Sequence edits to a minibinder against a bacterial ACT domain-containing protein

Target sequence: MKDQVFRIEYYVTVADDRPGVGADLGKRLKDEGVNLLALSSFPLTAGRTQVDLVPEHPEQFTKAARKLNLVVGEPKIAFLIQGTDRPGAMGEVMSRLGAANVNVRATLGVCAGGNRYGGIVWVSQQDVELASRALGATSMTAHHV

Starting sequence of the 81-residue minibinder: MVIEVDLEASSDAALLAAIQDVIRKVGKPLKRVIVKDLDDDDEDAVSYVLDPEMISNGGNILGLPISSEGSRLRVTFEFED

Predicted complex (target, then binder):
């Protein structure tokens, strides 16, 4: 596959669905020197928001979260995709997962400028090893881009 | 040793107080506490992790799945043997 696919850890937390909460979280993590590869949020019921955090360095992130009294879930696995921005890029990823009978829970693909794109695929945690093989995923910490 | 308690809470303070009460009664060193939202039926439902330092500090805890309308929670305590 032309794209690089990385197996990444992400952490879930719950925030109030109100203005400024995301900025406050971002500032607290920045002050601890935490870099996020991705951040996404999805509304929940009762004025809550699920926030998914993909740290560049999970060990640094978990230490920072403890210092900040930020409760996060046990780490989950997702797949970060990086490649040349082109027609059908994410389609190839989805086709490989479909052929492997992987249960895809969510996808995101974005252009990154400079003729590049990035994406994230969330799978059922039962399917992580199957998805990893189907995509040829590697560890993010073992490679430089 | 593992202890599991189902409870309701409508604030972070109420949950924290209940957690601290269990820890005190058991009296063993704590490894961690796991909180699950019982109303989340997802097979990949999140297990929220609190370490002993977060619990002993007593400050504002962020990130818990608590609704002011009340949340039903499964709290799992992992103690040292």
């Amino acid at each position: 596959m032309k794209d690089q696919v990385f197996r990444i850890e992400y952490y879930v937390t719950v925030a109030d669905d109100r203005p400024g909460v995301g900025a406050d979280l971002g500032k607290r993590l920045k002050d601890e020197g935490v870099n996020l590869l991705a951040l996404s949020s999805f509304p929940l019921t009762a004025g809550r928001t699920q926030v998914d955090l993909v740290p560049e360095h999970p060990e640094q992130f978990t230490k920072a979260a403890r210092k900040l009294n930020l409760v996060v879930g046990e780490p989950k696995i997702a797949f970060l995709i990086q490649g040349t921005d082109r027609p059908g890029a994410m389609g190839e990823v989805m086709s490989r997962l479909g052929a492997a009978n992987v249960n895809v829970r969510a996808t995101l693909g974005v252009c990154a400028g400079g003729n590049r794109y990035g994406g994230i695929v969330w799978v059922s945690q039962q399917d992580v090893e199957l998805a990893s093989r189907a995509l040829g995923a590697t560890s993010m910490t073992a490679h430089h881009v | 040793m593992v202890i599991e308690v189902d409870l309701e809470a409508s604030s972070d303070a109420a949950l924290l107080a209940a957690i601290q009460d269990v820890i005190r009664k058991v009296g063993k060193p704590l490894k961690r506490v796991i909180v699950k939202d019982l109303d989340d039926d997802d097979e990949d439902a999140v297990s929220y992790v609190l370490d002993p330092e977060m619990i002993s500090n007593g400050g504002n805890i962020l990130g818990l799945p608590i609704s002011s309308e009340g949340s039903r929670l499964r709290v799992t305590f992992e103690f040292e043997d």

The site centres on the target's stretch from Asn69 to Glu74, which includes Val71 and lies alongside the binder's third strand. The target's Val12 and Val14 add nonpolar surface, while its Arg48, Arg66, Arg105, Ser124 and Gln125 offer charged and polar partners. All structures and outcomes here are computed rather than measured, with the effect of each edit inferred from how favorably a model rates the predicted interface. Each candidate is made from the incumbent, the best design up to that point, and is compared with it.

1. The first candidate carries R32N. Arg32, on the binder's second strand, forms a salt bridge with the target's Glu74. The edit is predicted to weaken binding, and the starting design remains the incumbent. Asn32 makes no lasting contact, and the binder's Ser47 stops packing on Glu74, although its Ser67 now rests against the target's Arg48. Asparagine is probably too short, and lacks the charge, to hold the carboxylate.

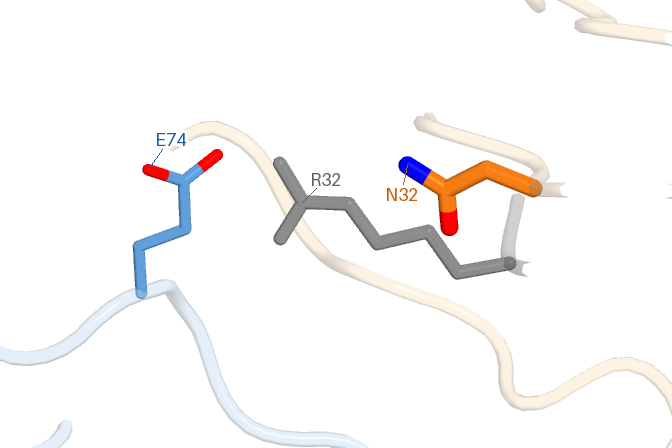
R32N beside the target's Glu74, with the old side chain in gray, the new one in orange and target residues in blue. These views use one predicted model apiece and draw its polar contacts as dashes; the description keeps to bonds found in a majority of the models.

2. V49K alters the third strand, where Val49 makes a backbone hydrogen bond with the target's Val72 and packs on its Glu74. Predicted binding weakens, so the edit is dropped. Lys49 only grazes the target, and the backbone bond is gone. The binder's Arg32 and Ser47 also lose their salt bridge and packing, respectively, with Glu74, though its Val46 gains contact with the target's Gly73. The likely cost is the disturbed strand pairing.

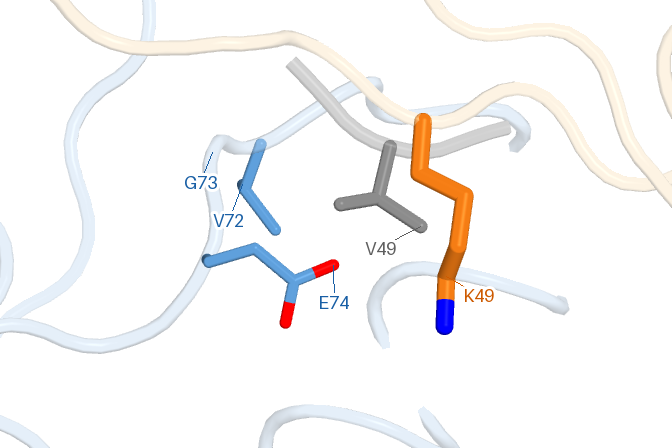
V49K with the target's Val72, Gly73 and Glu74.

3. S47K replaces a loop serine that packs on the target's Glu74 and pairs with it backbone to backbone. This edit is predicted to strengthen binding, and the candidate becomes the incumbent. Lys47 makes the same contacts as serine, so they do not explain the gain. A positive charge near Glu74 may help, but no salt bridge appears.

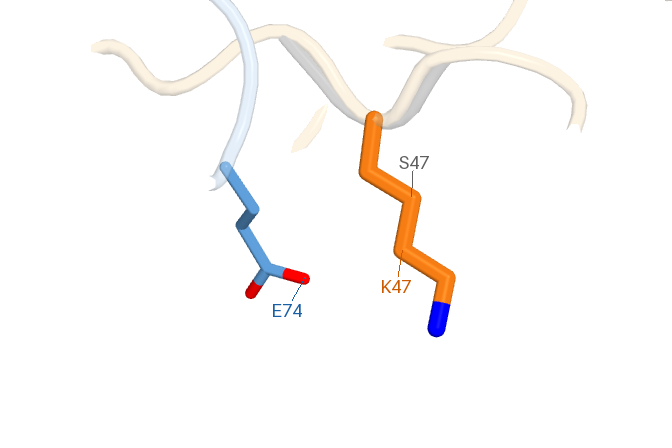
S47K next to the target's Glu74.

4. This candidate combines D42N and D51G. The binder's Asp42 forms a salt bridge with the target's Arg105, and Asp51 both packs on and pairs its charge with the target's Arg66. Together the edits are predicted to weaken binding, and neither is kept. Asn42 retains a hydrogen bond to Arg105, while Gly51 has no steady partner. The backbone bond to the target's Arg48 passes from the binder's Pro65 to its Ile66. Losing the charge pairs is a plausible cause, but the effects of the two edits cannot be separated.

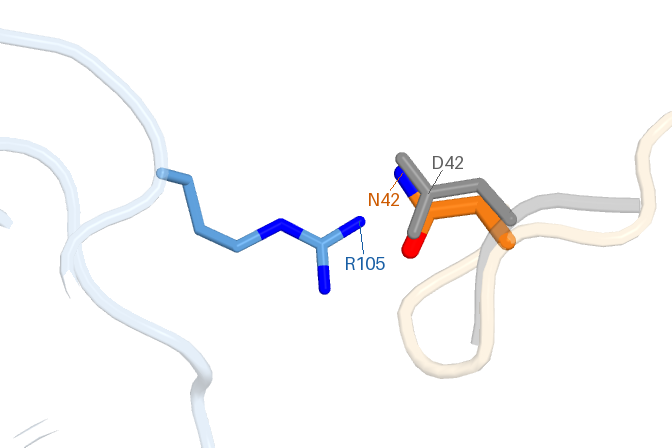
D42N with the target's Arg105.

5. S67K changes a binder loop residue that lies in only faint contact with the target's Ala46 and Arg48. Binding is predicted to weaken sharply, and Ser67 stays. The complex cannot be modelled with confidence, leaving no new contacts to read. Repulsion from Arg48 is conceivable, but the sparse contacts of serine do not account for so large an effect.

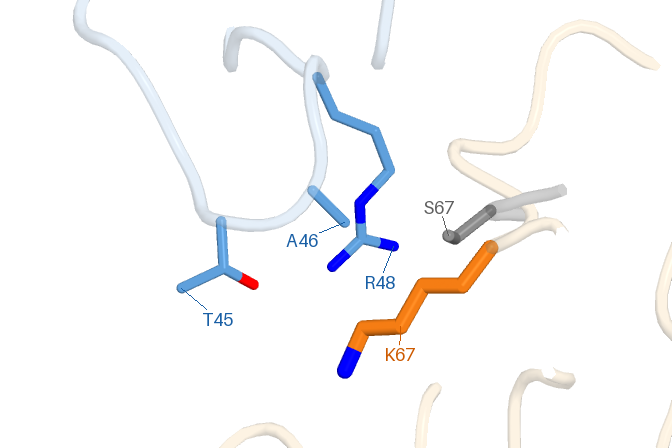
S67K laid onto the incumbent's pose, with the target's Thr45, Ala46 and Arg48.

6. L64I exchanges the binder's Leu64, which packs on the target's Val71, for its isomer. The prediction is much weaker binding, and the incumbent stands. Ile64 still packs on Val71, but its neighbours shift. The binder's Leu62 leaves the target's Leu70, and Pro65 packs on the target's Val14 while ceding its Arg48 bond to Ile66. Branching next to the backbone may distort this loop, although the rearrangement seems modest for such a loss.

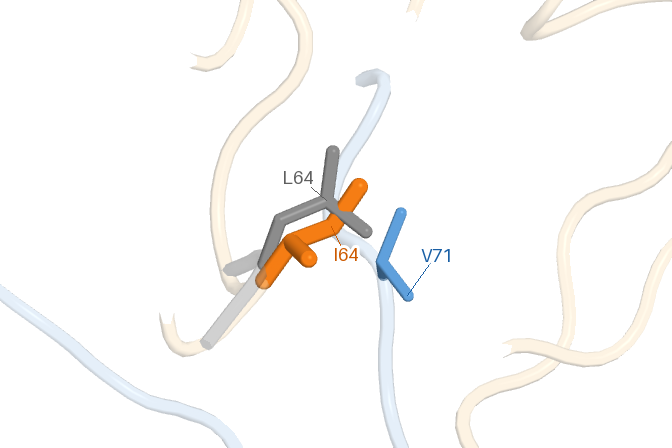
L64I against the target's Val71.

7. With I66K, lysine replaces a binder isoleucine that just brushes the target's Arg48. The edit is predicted to weaken binding greatly and is discarded. No reliable pose emerges. Isoleucine may support the loop from within the binder, or lysine may be unwelcome near the arginine; the contacts do not decide between these explanations.

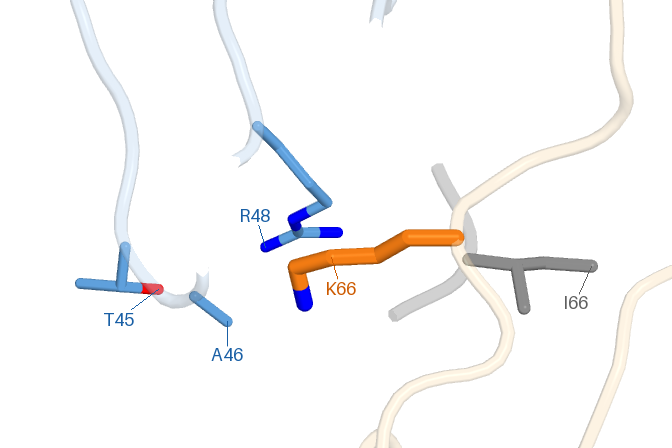
I66K laid onto the incumbent's pose, with the target's Thr45, Ala46 and Arg48.

8. D44T and S67Q are made together. The binder's Asp44 packs on the target's Ser124 and Gln125, bonds to the Gln125 backbone, and uses its own backbone to bond to the target's Lys76. Ser67 sits at the fringe of the target's Ala46 and Arg48. A large weakening of binding is predicted, and both edits are set aside. The binder's placement becomes uncertain. Threonine may fail to reproduce the polar network of aspartate, but the edit at position 67 could equally be responsible.

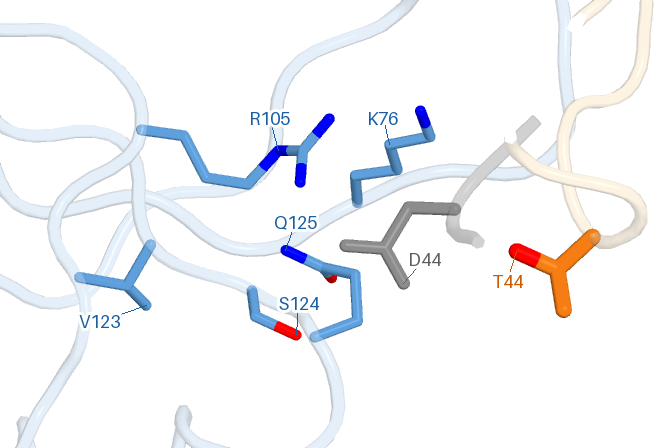
D44T laid onto the incumbent's pose, with the target's Lys76, Arg105, Val123, Ser124 and Gln125.

9. I61V shortens a binder loop residue that, in the incumbent, touches the target's Asn69 and Val71 only lightly. This is predicted to weaken binding severely, so Ile61 is retained. The candidate has no dependable pose. Such light contacts do not explain the result, and the missing carbon may instead matter for holding the loop in shape.

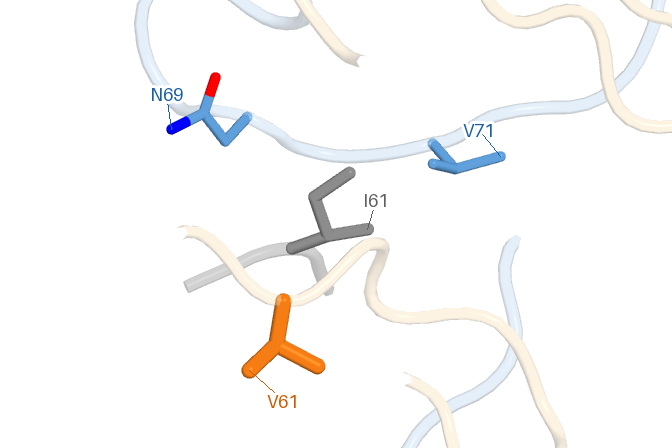
I61V laid onto the incumbent's pose, with the target's Asn69 and Val71.

10. G63S adds a side chain where the binder's Gly63 makes a backbone hydrogen bond with the target's Val14. Modelled binding is far weaker, and the edit is not adopted. The model finds no convincing arrangement for the complex. Glycine permits close approach and backbone angles that other residues disfavor, and the bond to Val14 may depend on either property.

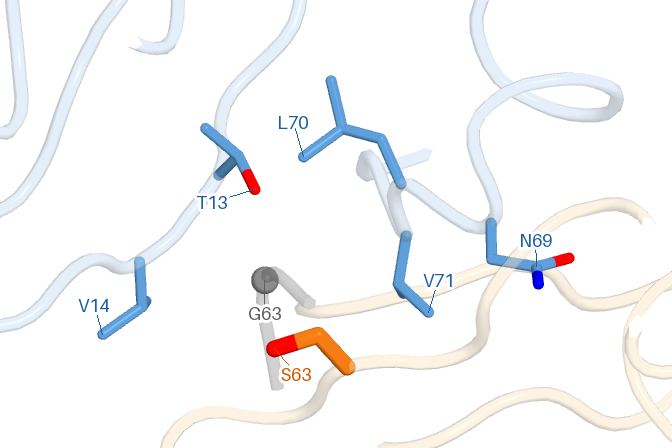
G63S laid onto the incumbent's pose, with the target's Thr13, Val14, Asn69, Leu70 and Val71.

11. L62S acts on the neighbouring binder residue. Leu62 packs on the target's Leu70 and pairs through its backbone with the target's Asn69 and Val71. The edit is predicted to strengthen binding and joins S47K in a new incumbent. Ser62 preserves the backbone bonds, and the binder's Met54 takes over the packing on Leu70. The main chain appears to do the work here, and a smaller side chain may let the loop settle more easily.

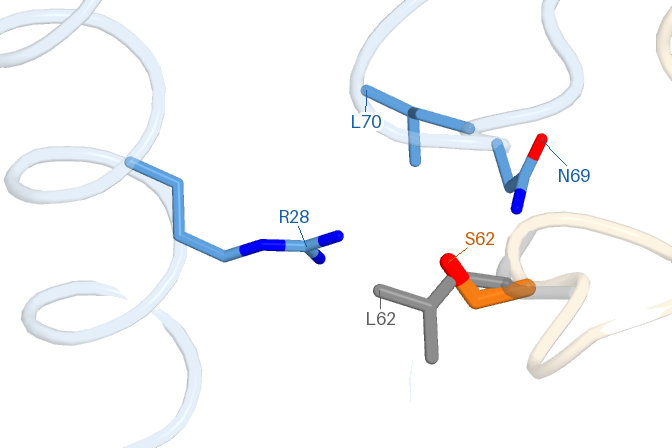
L62S with the target's Arg28, Asn69 and Leu70.

12. The next candidate pairs E43P with N57A. The binder's Glu43 hydrogen-bonds to the target's Ser124, while Asn57, in the second helix, has no persistent target contact. The pair is predicted to weaken binding substantially, and the incumbent is unchanged. The resulting pose is too uncertain to interpret. Proline removes a hydrogen-bonding side chain and constrains the loop, which could explain the loss, but a structural role for Asn57 is not excluded.

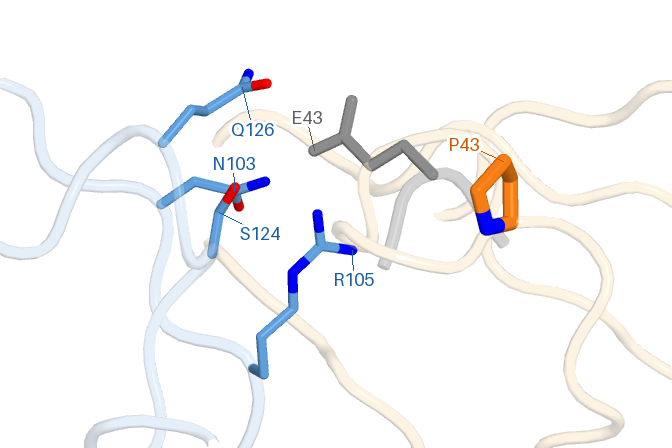
E43P with the target's Asn103, Arg105, Ser124 and Gln126.

13. I34L and D51Y are introduced together. Ile34, on the binder's second strand, scarcely reaches the target's Glu74, and Asp51 packs on the target's Arg66 and forms a salt bridge with it. Predicted binding strengthens, and both edits are carried forward. Leu34 packs on Glu74 and Tyr51 on Arg66, whose salt bridge now comes from the binder's Glu53. Met54 of the binder loses its packing on the target's Leu70 and Val71. An aromatic ring suits the flat guanidinium group of arginine, and leucine seems to reach Glu74 better, but neither edit can be credited alone.

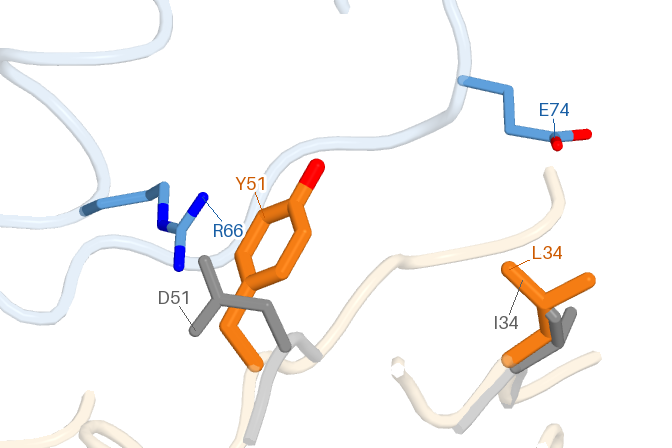
D51Y and I34L with the target's Arg66 and Glu74.

14. V49R and L50V both fall in the third strand. Val49 pairs with the backbone of the target's Val72 and packs on its Glu74, while Leu50 packs on the target's Val71. Binding is predicted to stay about the same, and the incumbent is retained. Arg49 keeps the backbone bond and forms a salt bridge with Glu74, and Val50 still packs on Val71. The contrast with V49K suggests that a positive charge is tolerable if the strand pairing survives, although the surrounding sequence differs and the two edits might offset each other.

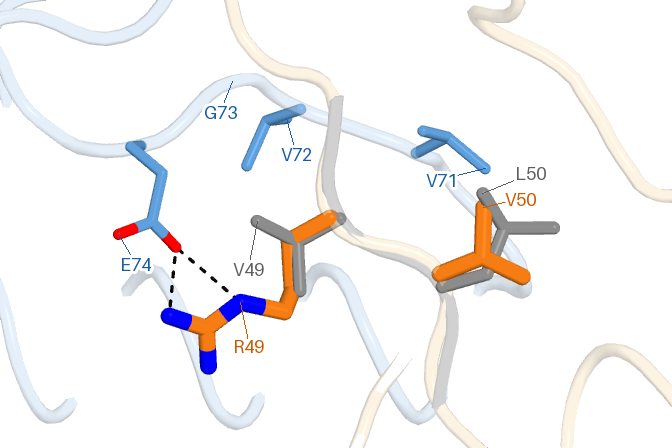
V49R and L50V with the target's Val71, Val72, Gly73 and Glu74.

15. G63M comes with L64A. The binder's Gly63 bonds to the backbone of the target's Val14, and Leu64 packs on the target's Val71. This combination is predicted to weaken binding by a wide margin and is rejected. Met63 only skims the target's Val14, Arg48 and Val71, and Ala64 hardly reaches Arg48. Both the backbone bond and the packing are lost. Since each position has also proved sensitive when edited alone, either edit could be the cause.

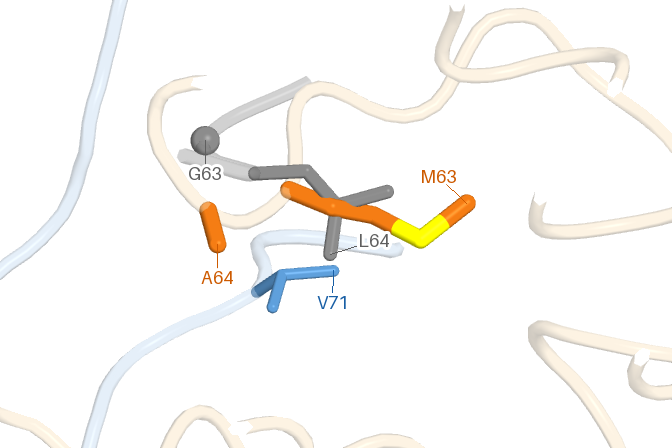
G63M and L64A with the target's Val71, the incumbent being laid onto the new pose.

16. S67Y places an aromatic ring at a binder position now in marginal contact with the target's Ala46. The model predicts weaker binding, and the edit goes no further. Tyr67 merely grazes the target's Arg48, so it adds bulk without useful packing. Because tyrosine is uncharged, repulsion cannot be a general explanation for the losses at this position.

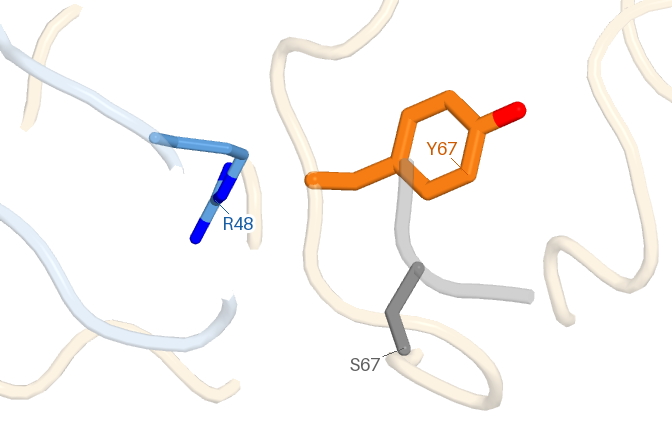
S67Y with the target's Arg48, the incumbent being laid onto the new pose.

17. Y51F removes the hydroxyl from the binder's Tyr51, which packs on the target's Arg66. The edit leaves predicted binding essentially unchanged, and tyrosine stays. Phe51 packs on Arg66 as well, suggesting that the ring supplies the contact and the hydroxyl contributes little.

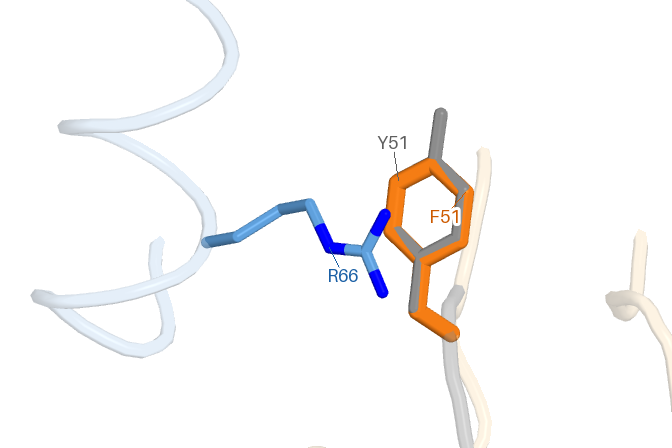
Y51F against the target's Arg66.

18. S67V puts a branched, nonpolar residue in place of the binder serine that lightly touches the target's Ala46. It is predicted to weaken binding markedly, and the incumbent holds. Val67 has no stable target contact. Size alone is a poor explanation, since the larger tyrosine costs less. Serine may favor the local loop conformation, but the contacts leave this unresolved.

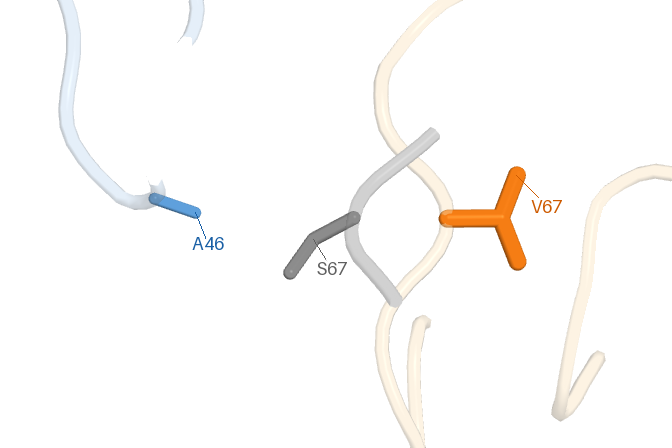
S67V near the target's Ala46.

The best design overall is candidate 13, which carries I34L, S47K, D51Y and L62S. Its interface is modelled with confidence, and it is predicted to bind far more strongly than the starting design.

Final sequence: MVIEVDLEASSDAALLAAIQDVIRKVGKPLKRVLVKDLDDDDEDAVKYVLYPEMISNGGNISGLPISSEGSRLRVTFEFED

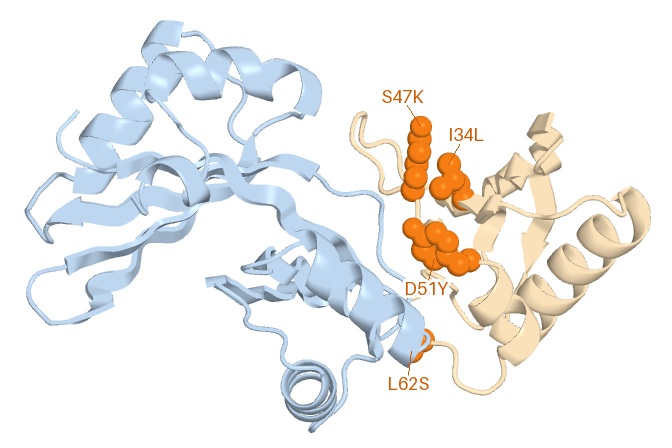
The whole final complex, with the target in pale blue, the binder in pale orange and the side chains that differ from the start as orange spheres.

Against this target, the predictions favor a binder anchored by backbone pairing. Binder positions 47 and 49 pair with the target's Glu74 and Val72, position 62 with its Asn69 and Val71, and position 63 with its Val14. Nonpolar side chains cover the target's valines: the binder's Val46 and Tyr48 meet Val12, Tyr48 also meets Val14, and Tyr48, Leu50, Ile61 and Leu64 gather on Val71.

Around this core, the preferred designs surround the target's Glu74 with the binder's Arg32, Leu34, Lys47 and Val49. They meet the target's Arg66 with an aromatic ring at position 51, either tyrosine or phenylalanine, and a carboxylate from Glu53. They also retain the acidic loop of Asp42, Glu43 and Asp44 facing the target's Arg105 and Ser124 to Gln126, although those binder residues are edited only in combinations.

The predictions argue against removing the charge at binder position 32, disrupting the backbone pairing at 49, or adding a side chain at 63. Most of the binder's loop from 61 to 67 is best left alone. Serine is favored over leucine at 62, but every candidate that replaces Ile61, Gly63, Leu64, Ile66 or Ser67 is predicted to bind more weakly, even where the edit is conservative or the original residue makes little contact with the target.